The starting design is an antibody Fv directed at YgiN, a quinol monooxygenase from Pseudomonadota.

Target: MILVTGSILARADCFDEVLRSCIEHVERSRQEPGCISHDVHVDCQNPMRLFFFEQWADEAALRTHFAVEGSKAFVKSLKGRIVETSGTKIYRTEEIAR

Starting design: VH: QVHLVQSGAEVKEPGSSVTVSCKASGGFFFMRGFSWVRQAPGQGLEWMGGIVPFLDFTTSAQRFQGRVTFTADESTTTVYMDLSSLRSDDTAVYYCARDKGDFLSWLATGKPSQLDSWGQGTLVTVSS VL: EIVMTQSPATLSLSSGERATLSCRASRSVGKELAWYQQKPGQAPRLLIYDASKRATGFSARFAGSGSGTEFTLTISSLQSEDSAIYYCQQHGSDSPQTFGQGTKVEIK

Co-folded model of the target and the binder:
């Protein structure tokens, strides 16, 4: 399983537009083959910060996700609207059985 | 972790053009920026410009504008540098290097940063 | 353009000695400074990023420090494999990125 995290700090004057685009991107992404989960969250300690948490079945699913036109359009829509990012973190992961 | 493998050495005539390729293996090719840095014989390092494949975004140092073009091919995970109107002072080793920052970092800052993986270099010799 | 000035040009020391390399920026670059090691016939390697963070694969003998306009690379106990040219590089607000002219470290 592939785990992906990332955060963006949106400019206050375009936060609502950025949030709407994030939600649309997440909802579209959930319909993609190999998407286990794709969620966006507002940081409760910094409401202009949006955090992404994603789980993908394998690397091929994640690579296909980045090639989707909707994903490319979403990323390009962020130009000029974010001021800070954690970058994208990608991990190979395995759930520990209990 | 990521390996960058460049095309072989070239000998060129003045006024001609050269294309240097840089194939990335490992990692997620299109998410990072790539820079080109050259080193003339016995001299230091000179940043030429770069590309962020995911954004279709390129940038170049002013002294190369109009002569250099950067392109990428996602299907072969390869970036290219095309340098035209070659002169003898373009004789150098040309390095491709991967930016430590990803496409989000470039969206936020608009510029390349620190180069964490380097190709082996390509010697381009310009002579008459 | 931000001019990066390194000193000394050449540093010749015995194995086990402490090397101190200086890098000065013509304007403040904050912490947006990297150091690279380049051995003869090889590509540069990222050694220090964000002024003080050591890249994977380098010994704790290498330490970067400084901010603003003044930066230092220290090698606490020189080994024969540390013989190389060391470049500082800024990626501050100005474009293009610029490198210092290099400091050659020689070990007897």
């Amino acid at each position: 399983m592939i785990l992906v995290t990332g955060s963006i700090l949106a400019r206050a004057d375009c936060f609502d537009e950025v949030l709407r685009s994030c939600i649309e991107h997440v909802e579209r992404s959930r319909q993609e083959p190999g998407c286990i989960s794709h969620d966006v969250h507002v940081d409760c300690q910094n409401p202009m910060r949006l955090f992404f948490f994603e789980q993908w079945a394998d690397e091929a699913a994640l690579r296909t996700h980045f090639a989707v036109e909707g994903s490319k359009a979403f990323v390009k829509s962020l130009k000029g609207r974010i001021v800070e990012t954690s970058g994208t973190k990608i991990y190979r992961t395995e759930e520990i059985a209990r | 972790q990521v390996h960058l493998v460049q095309s072989g050495a070239e000998v060129k005539e003045p006024g001609s053009s050269v294309t240097v390729s840089c194939k990335a293996s490992g990692g997620f090719f299109f998410m990072r920026g790539f820079s080109w840095v050259r080193q003339a014989p016995g001299q230091g390092l000179e940043w030429m410009g770069g590309i962020v494949p995911f954004l279709d975004f390129t940038t170049s140092a002013q002294r190369f504008q109009g002569r250099v073009t950067f392109t990428a091919d996602e299907s072969t995970t390869t970036v290219y540098m095309d340098l035209s109107s070659l002169r003898s002072d373009d004789t150098a080793v040309y390095y491709c290097a991967r930016d430590k920052g990803d496409f989000l970092s470039w969206l936020a800052t608009g510029k390349p940063s620190q180069l964490d993986s380097w190709g082996q270099g390509t010697l381009v010799t310009v002579s008459s | 353009e931000i001019v990066m000035t390194q000193s000394p040009a050449t540093l010749s020391l015995s194995s086990g000695e402490r090397a101190t390399l200086s890098c000065r920026a013509s304007r403040s670059v904050g912490k947006e400074l990297a150091w690279y090691q380049q051995k003869p016939g090889q590509a540069p390697r990222l050694l220090i990023y964000d002024a003080s963070k050591r890249a994977t694969g380098f010994s704790a003998r290498f330490a970067g420090s400084g901010s603003g306009t003044e930066f230092t690379l220290t090698i606490s106990s020189l080994q024969s494999e540390d013989s190389a040219i060391y470049y500082c590089q800024q990626h501050g607000s100005d474009s293009p990125q610029t490198f210092g002219q290099g400091t050659k470290v020689e070990i007897k």

All structures and binding outcomes here are computed, not measured. H: and L: mark the antibody's heavy and light chains, unprefixed residues belong to the target, and numbering is sequential along each chain.

The heavy chain forms the interface. In CDR-H1, H:Phe28 lies among Glu59, Leu62, Arg63 and Ile90, while H:Phe30 and H:Met31 meet Phe66. In CDR-H2, H:Phe54 spans Phe66 and Val75, and H:Asp56 pairs with Lys76. CDR-H3 stretches from Val75 to Thr88, where H:Asp102 forms hydrogen bonds. Each variant is compared with the working design, the best so far.

What do H:Phe54Thr, H:Phe103His and H:Leu107Lys do together?

Prediction: Computed binding goes down sharply, and the starting design stays. All three original side chains touch Val75. The variant cannot be placed reliably, so its contacts are unknown, but more polar replacements probably suit this hydrophobic patch poorly.

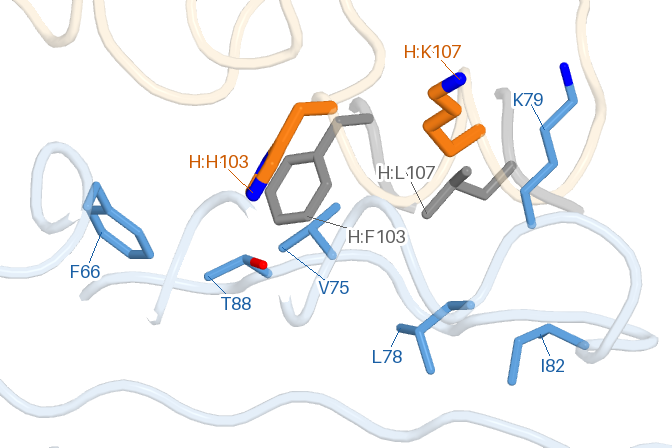
H:Leu107Lys and H:Phe103His near Val75, Lys79 and Ile82, with old side chains gray, new ones orange and target residues blue. The close-ups each come from a single predicted structure, whose polar contacts are dashed; the text follows the consensus of the predictions, so the two can differ.

How does a variant with H:Phe28Met, H:Leu55Gly and H:Ser105Ala fare?

Prediction: The modelled interaction gets weaker, and the mutations are dropped. H:Met28 touches Phe66 but abandons the ring's site around Leu62 and Ile90, and the H:Gly27 backbone loses its hydrogen bond to Arg63. The other two positions remain marginal, making the missing ring a plausible cause.

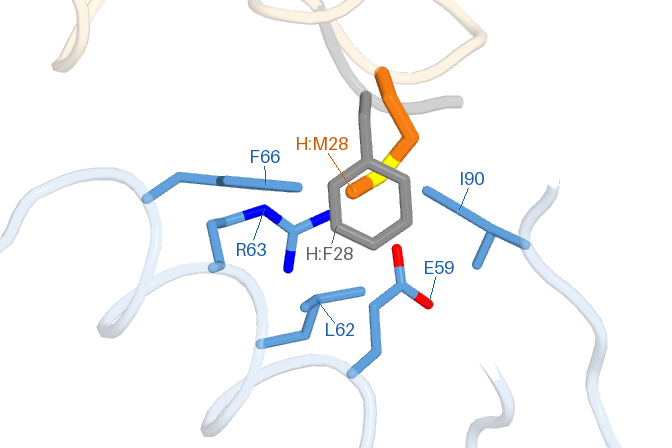
H:Phe28Met with Glu59, Leu62, Arg63, Phe66 and Ile90.

What follows from H:Asp102Glu, H:Leu104Gln and H:Leu107Tyr in CDR-H3?

Prediction: Predicted binding is much weaker, so none is kept. H:Glu102 trades hydrogen bonding with Thr88 for a salt bridge to Lys89. H:Gln104 bonds to Thr88 but leaves Thr85 and Gly87, while H:Tyr107 shifts from Val75 and Ile82 toward Lys76. The new polar links apparently cannot replace the lost packing.

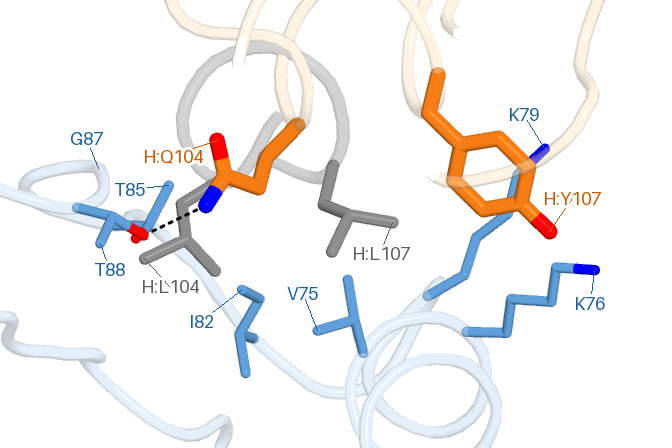
H:Leu104Gln and H:Leu107Tyr with Val75, Lys79, Ile82 and Thr88.

What about H:Phe54Trp, H:Ser105Tyr and H:Ala108Gly?

Prediction: Computed binding falls steeply, and the variant is discarded. H:Trp54 adds Lys72 contact and a hydrogen bond to the Phe66 backbone, while H:Tyr105, like serine, only grazes Thr85. H:Gly108 loses Ile82 and Glu84; removing the methyl group may also loosen the loop.

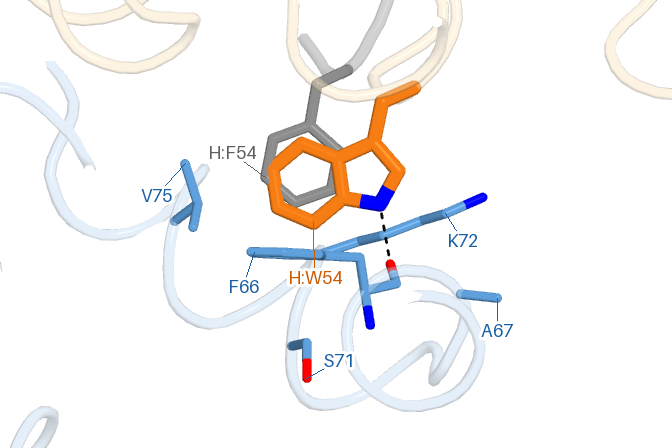
H:Phe54Trp beside Phe66, Lys72 and Val75.

What does H:Ala108Val do alone?

Prediction: The modelled interaction gets stronger, and the mutation enters the working design. Valine retains alanine's contacts with Ile82 and Glu84 and adds Val83 and Thr85. Its branched, nonpolar side chain seems to cover this target strand more fully.

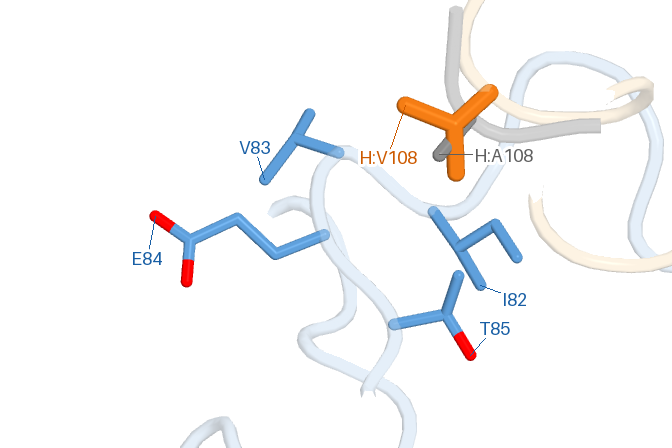
H:Ala108Val against Ile82, Val83, Glu84 and Thr85.

How do H:Phe30Leu, H:Phe54Met and H:Ser105His affect the complex?

Prediction: Computed binding goes up, and all three are carried forward. H:Leu30 keeps Phe66 and adds Ala67, H:Met54 adds Ser71 to Phe66, Lys72 and Val75, and H:His105 merely brushes Thr85. Flexible side chains may follow this helical surface better than rings, though no mutation is tested separately.

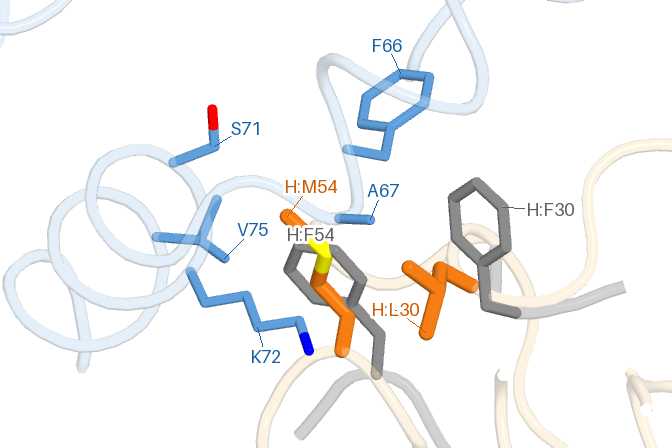
H:Phe54Met and H:Phe30Leu with Phe66, Ala67, Ser71 and Val75.

What happens with H:Leu55Ile, H:Leu107Lys and H:Val108Thr?

Prediction: The modelled interaction gets far weaker, leaving the working design unchanged. H:Ile55 gains Lys76, but H:Lys107 loses Ile82 and H:Thr108 loses Glu84 and Thr85. The new lysine also lies against Lys76 and Lys79, where like charges probably repel.

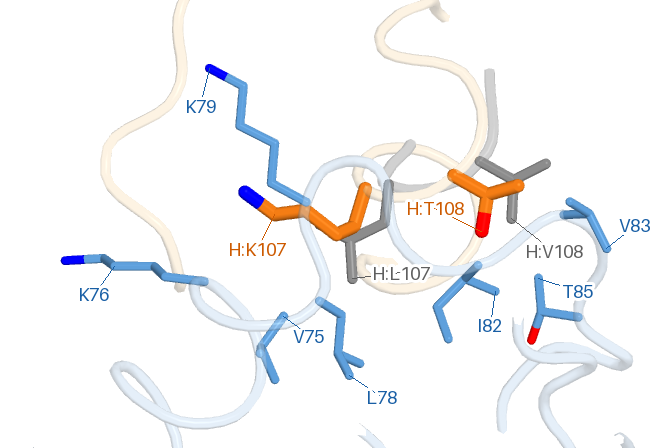
H:Leu107Lys and H:Val108Thr with Lys76, Lys79, Ile82 and Val83.

What is the effect of H:Leu104Tyr, H:Leu107Met and H:Val108Lys?

Prediction: A large drop in computed binding rules this variant out. Although H:Tyr104 adds Leu78, H:Met107 exchanges Ile82 for Lys76, and H:Lys108 retains only Val83. Neither now covers Ile82, which may outweigh the tyrosine's extra reach.

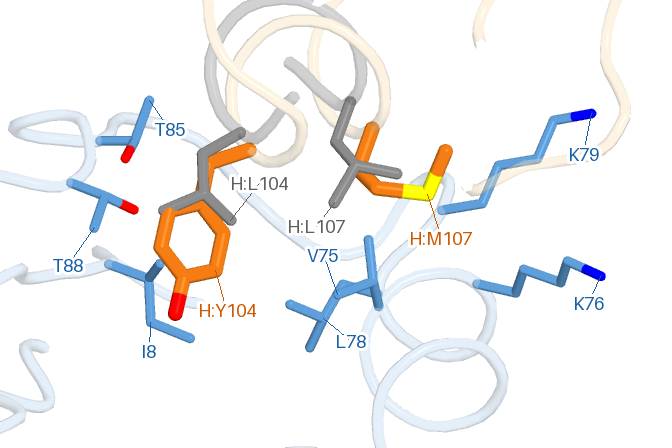
H:Leu104Tyr and H:Leu107Met with Ile8, Val75, Leu78 and Thr85.

Where do H:Met54Tyr, H:Leu55Ile and H:Leu107Asp lead?

Prediction: Predicted binding is far weaker, and the working design stands. H:Tyr54 hydrogen-bonds to the Phe66 backbone but loses Ser71, and H:Ile55 eases away from Val75. H:Asp107 keeps only Lys79, giving up Val75, Leu78 and Ile82. Despite the nearby lysines, this site appears to favor hydrocarbon over negative charge.

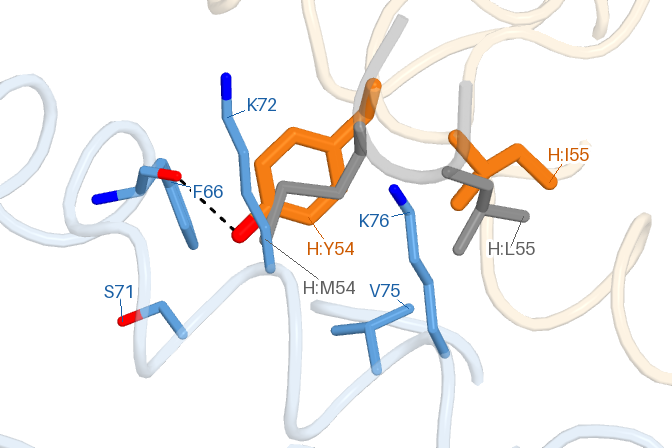
H:Met54Tyr and H:Leu55Ile with Phe66, Ser71, Val75 and Lys76.

How does the design respond to H:Phe57Glu, H:Phe103Ile and H:Leu115Phe?

Prediction: Predicted binding is stronger, and this becomes the working design. H:Glu57 forms a salt bridge with Lys79, where phenylalanine had no stable contact, although the bridge from H:Asp56 to Lys76 disappears. H:Ile103 leaves Phe66 and only skims Val75, H:Phe28 gains Phe66, and H:Phe115 stays off the target. The new charge pair may help, but its contribution is not isolated.

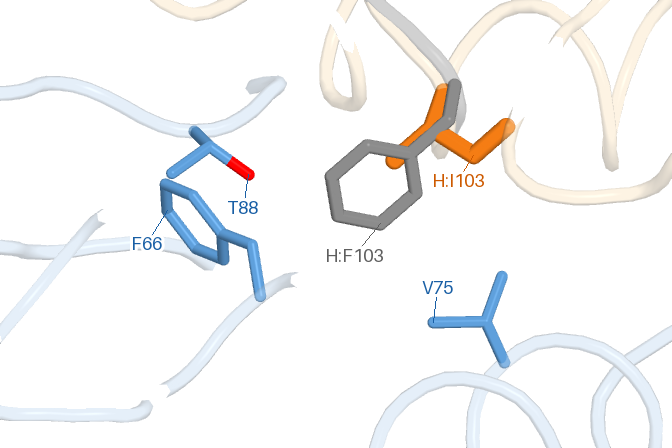
H:Phe103Ile near Phe66, Val75 and Thr88.

What comes of H:Val52Leu, H:Asp56Gly and L:Gly30Asn?

Prediction: Computed binding holds about level, and the variant is not adopted. None of these positions touches the target consistently, before or after. Elsewhere H:Ile103 gains Val75, while H:Leu104 loses Ile8 and H:Leu107 loses Leu78 and Ile82, so lost contacts alone need not decide an outcome.

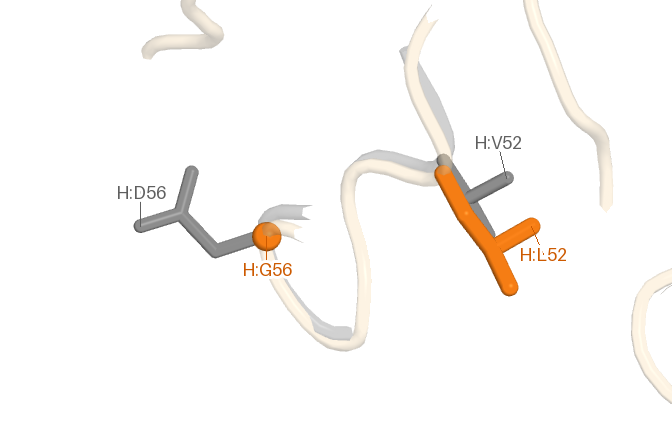
H:Val52Leu and H:Asp56Gly, with no target residue close enough to show.

How do H:Met31Leu, H:Lys111Ala and H:Gln114Ser compare with the working design?

Prediction: The modelled interaction is about as strong, and none is retained. H:Leu31 meets Phe66 and Thr88 as methionine does, and the other two positions lie outside the interface. Losses elsewhere, including H:Phe28 with Glu59, carry no evident cost.

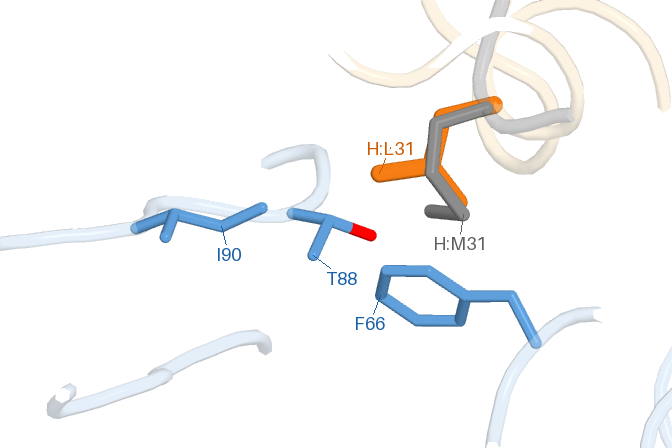
H:Met31Leu with Phe66, Thr88 and Ile90.

What results from H:Leu30Ile, H:Ile103Met and H:Leu107Phe?

Prediction: Computed binding goes down a long way, and the mutations are set aside. H:Ile30 keeps the same partners and H:Met103 settles against Val75, but H:Phe107 loses Ile82. H:Leu104 also loses Ile8 and Gly87, and H:Val108 loses Thr85, suggesting that the ring may displace CDR-H3.

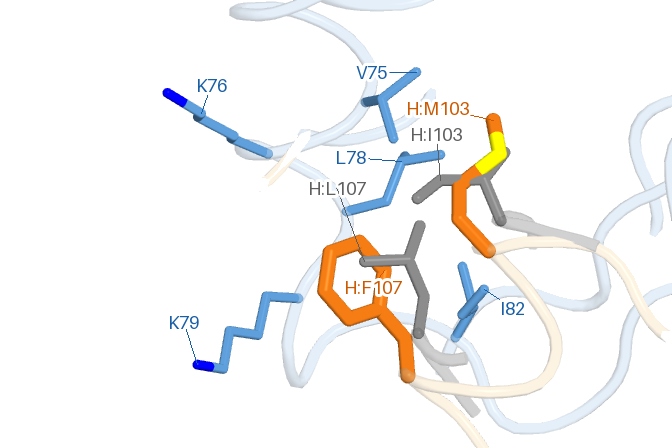
H:Leu107Phe and H:Ile103Met with Val75, Leu78, Lys79 and Ile82.

What does H:Met31Leu do by itself?

Prediction: Predicted binding is essentially unchanged, so methionine stays. Both side chains reach Phe66 and Thr88, and their similar size and hydrophobicity seem to make them interchangeable here.

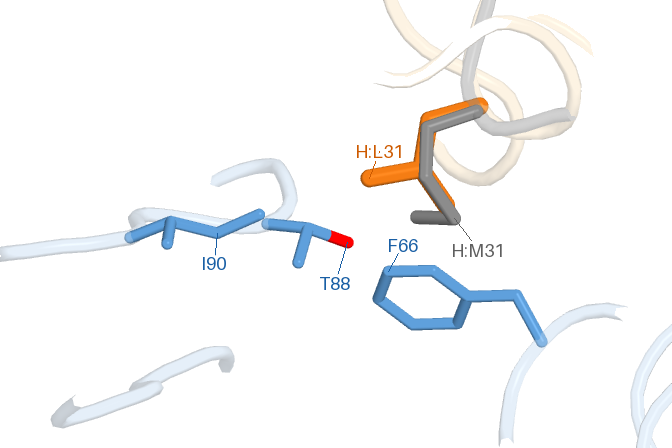
H:Met31Leu beside Phe66, Thr88 and Ile90.

What do H:Leu30Tyr, H:Asp102Asn and H:His105Thr bring?

Prediction: The modelled interaction gets much weaker, and the variant is rejected. H:Tyr30 keeps Phe66 and Ala67, but H:Met54 loses Phe66, perhaps through crowding. H:Asn102 hydrogen-bonds to Thr88 without aspartate's bond to its backbone, and H:Thr105 only grazes Thr85, against which histidine rests in the working design. Any of these could contribute.

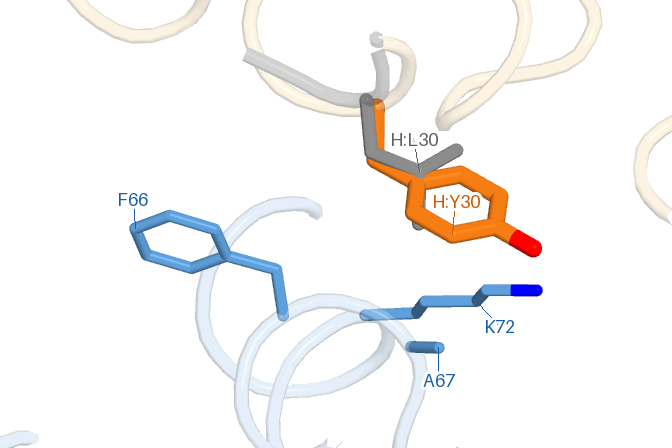
H:Leu30Tyr near Phe66, Ala67 and Lys72.

The best design overall carries H:Phe30Leu, H:Phe54Met, H:Phe57Glu, H:Phe103Ile, H:Ser105His, H:Ala108Val and H:Leu115Phe. Its predicted binding is far stronger than the starting design's, and its interface is modelled with confidence.

Final design: VH: QVHLVQSGAEVKEPGSSVTVSCKASGGFFLMRGFSWVRQAPGQGLEWMGGIVPMLDETTSAQRFQGRVTFTADESTTTVYMDLSSLRSDDTAVYYCARDKGDILHWLVTGKPSQFDSWGQGTLVTVSS VL: EIVMTQSPATLSLSSGERATLSCRASRSVGKELAWYQQKPGQAPRLLIYDASKRATGFSARFAGSGSGTEFTLTISSLQSEDSAIYYCQQHGSDSPQTFGQGTKVEIK

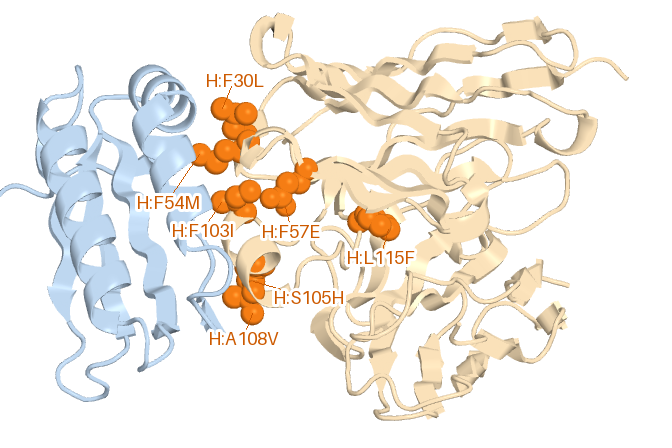
The final complex, with the target pale blue, the binder pale orange and side chains that differ from the start as orange spheres.

The predictions favor mostly medium-sized hydrophobic side chains across YgiN's Phe66, Val75 and Ile82. The clearest evidence is for H:Val108, the only improvement traced to a single mutation, which lies along Ile82 to Thr85. Beside it, H:Leu107 covers Val75, Leu78, Lys79 and Ile82, and H:Leu104 reaches Ile8 and Thr85. On the helices, the favored arrangement is aromatic H:Phe28 by Leu62, flexible H:Leu30 and H:Met54 around Phe66, and either methionine or leucine at H:31. Polar anchors complete it: H:Asp102 at the Thr88 backbone, the H:Gly27 backbone at Arg63, H:Glu57 at Lys79 and framework H:Glu74 at Lys72.

What to avoid is less certain, because it rests on combined mutations. Every variant replacing H:Leu107, whether with a charged residue, an aromatic one or methionine, has far weaker predicted binding. The predictions also lean against removing the H:Phe28 ring, altering H:Asp102 or H:Leu104, placing threonine, tryptophan or tyrosine at H:54, and putting glycine or a polar side chain at H:108.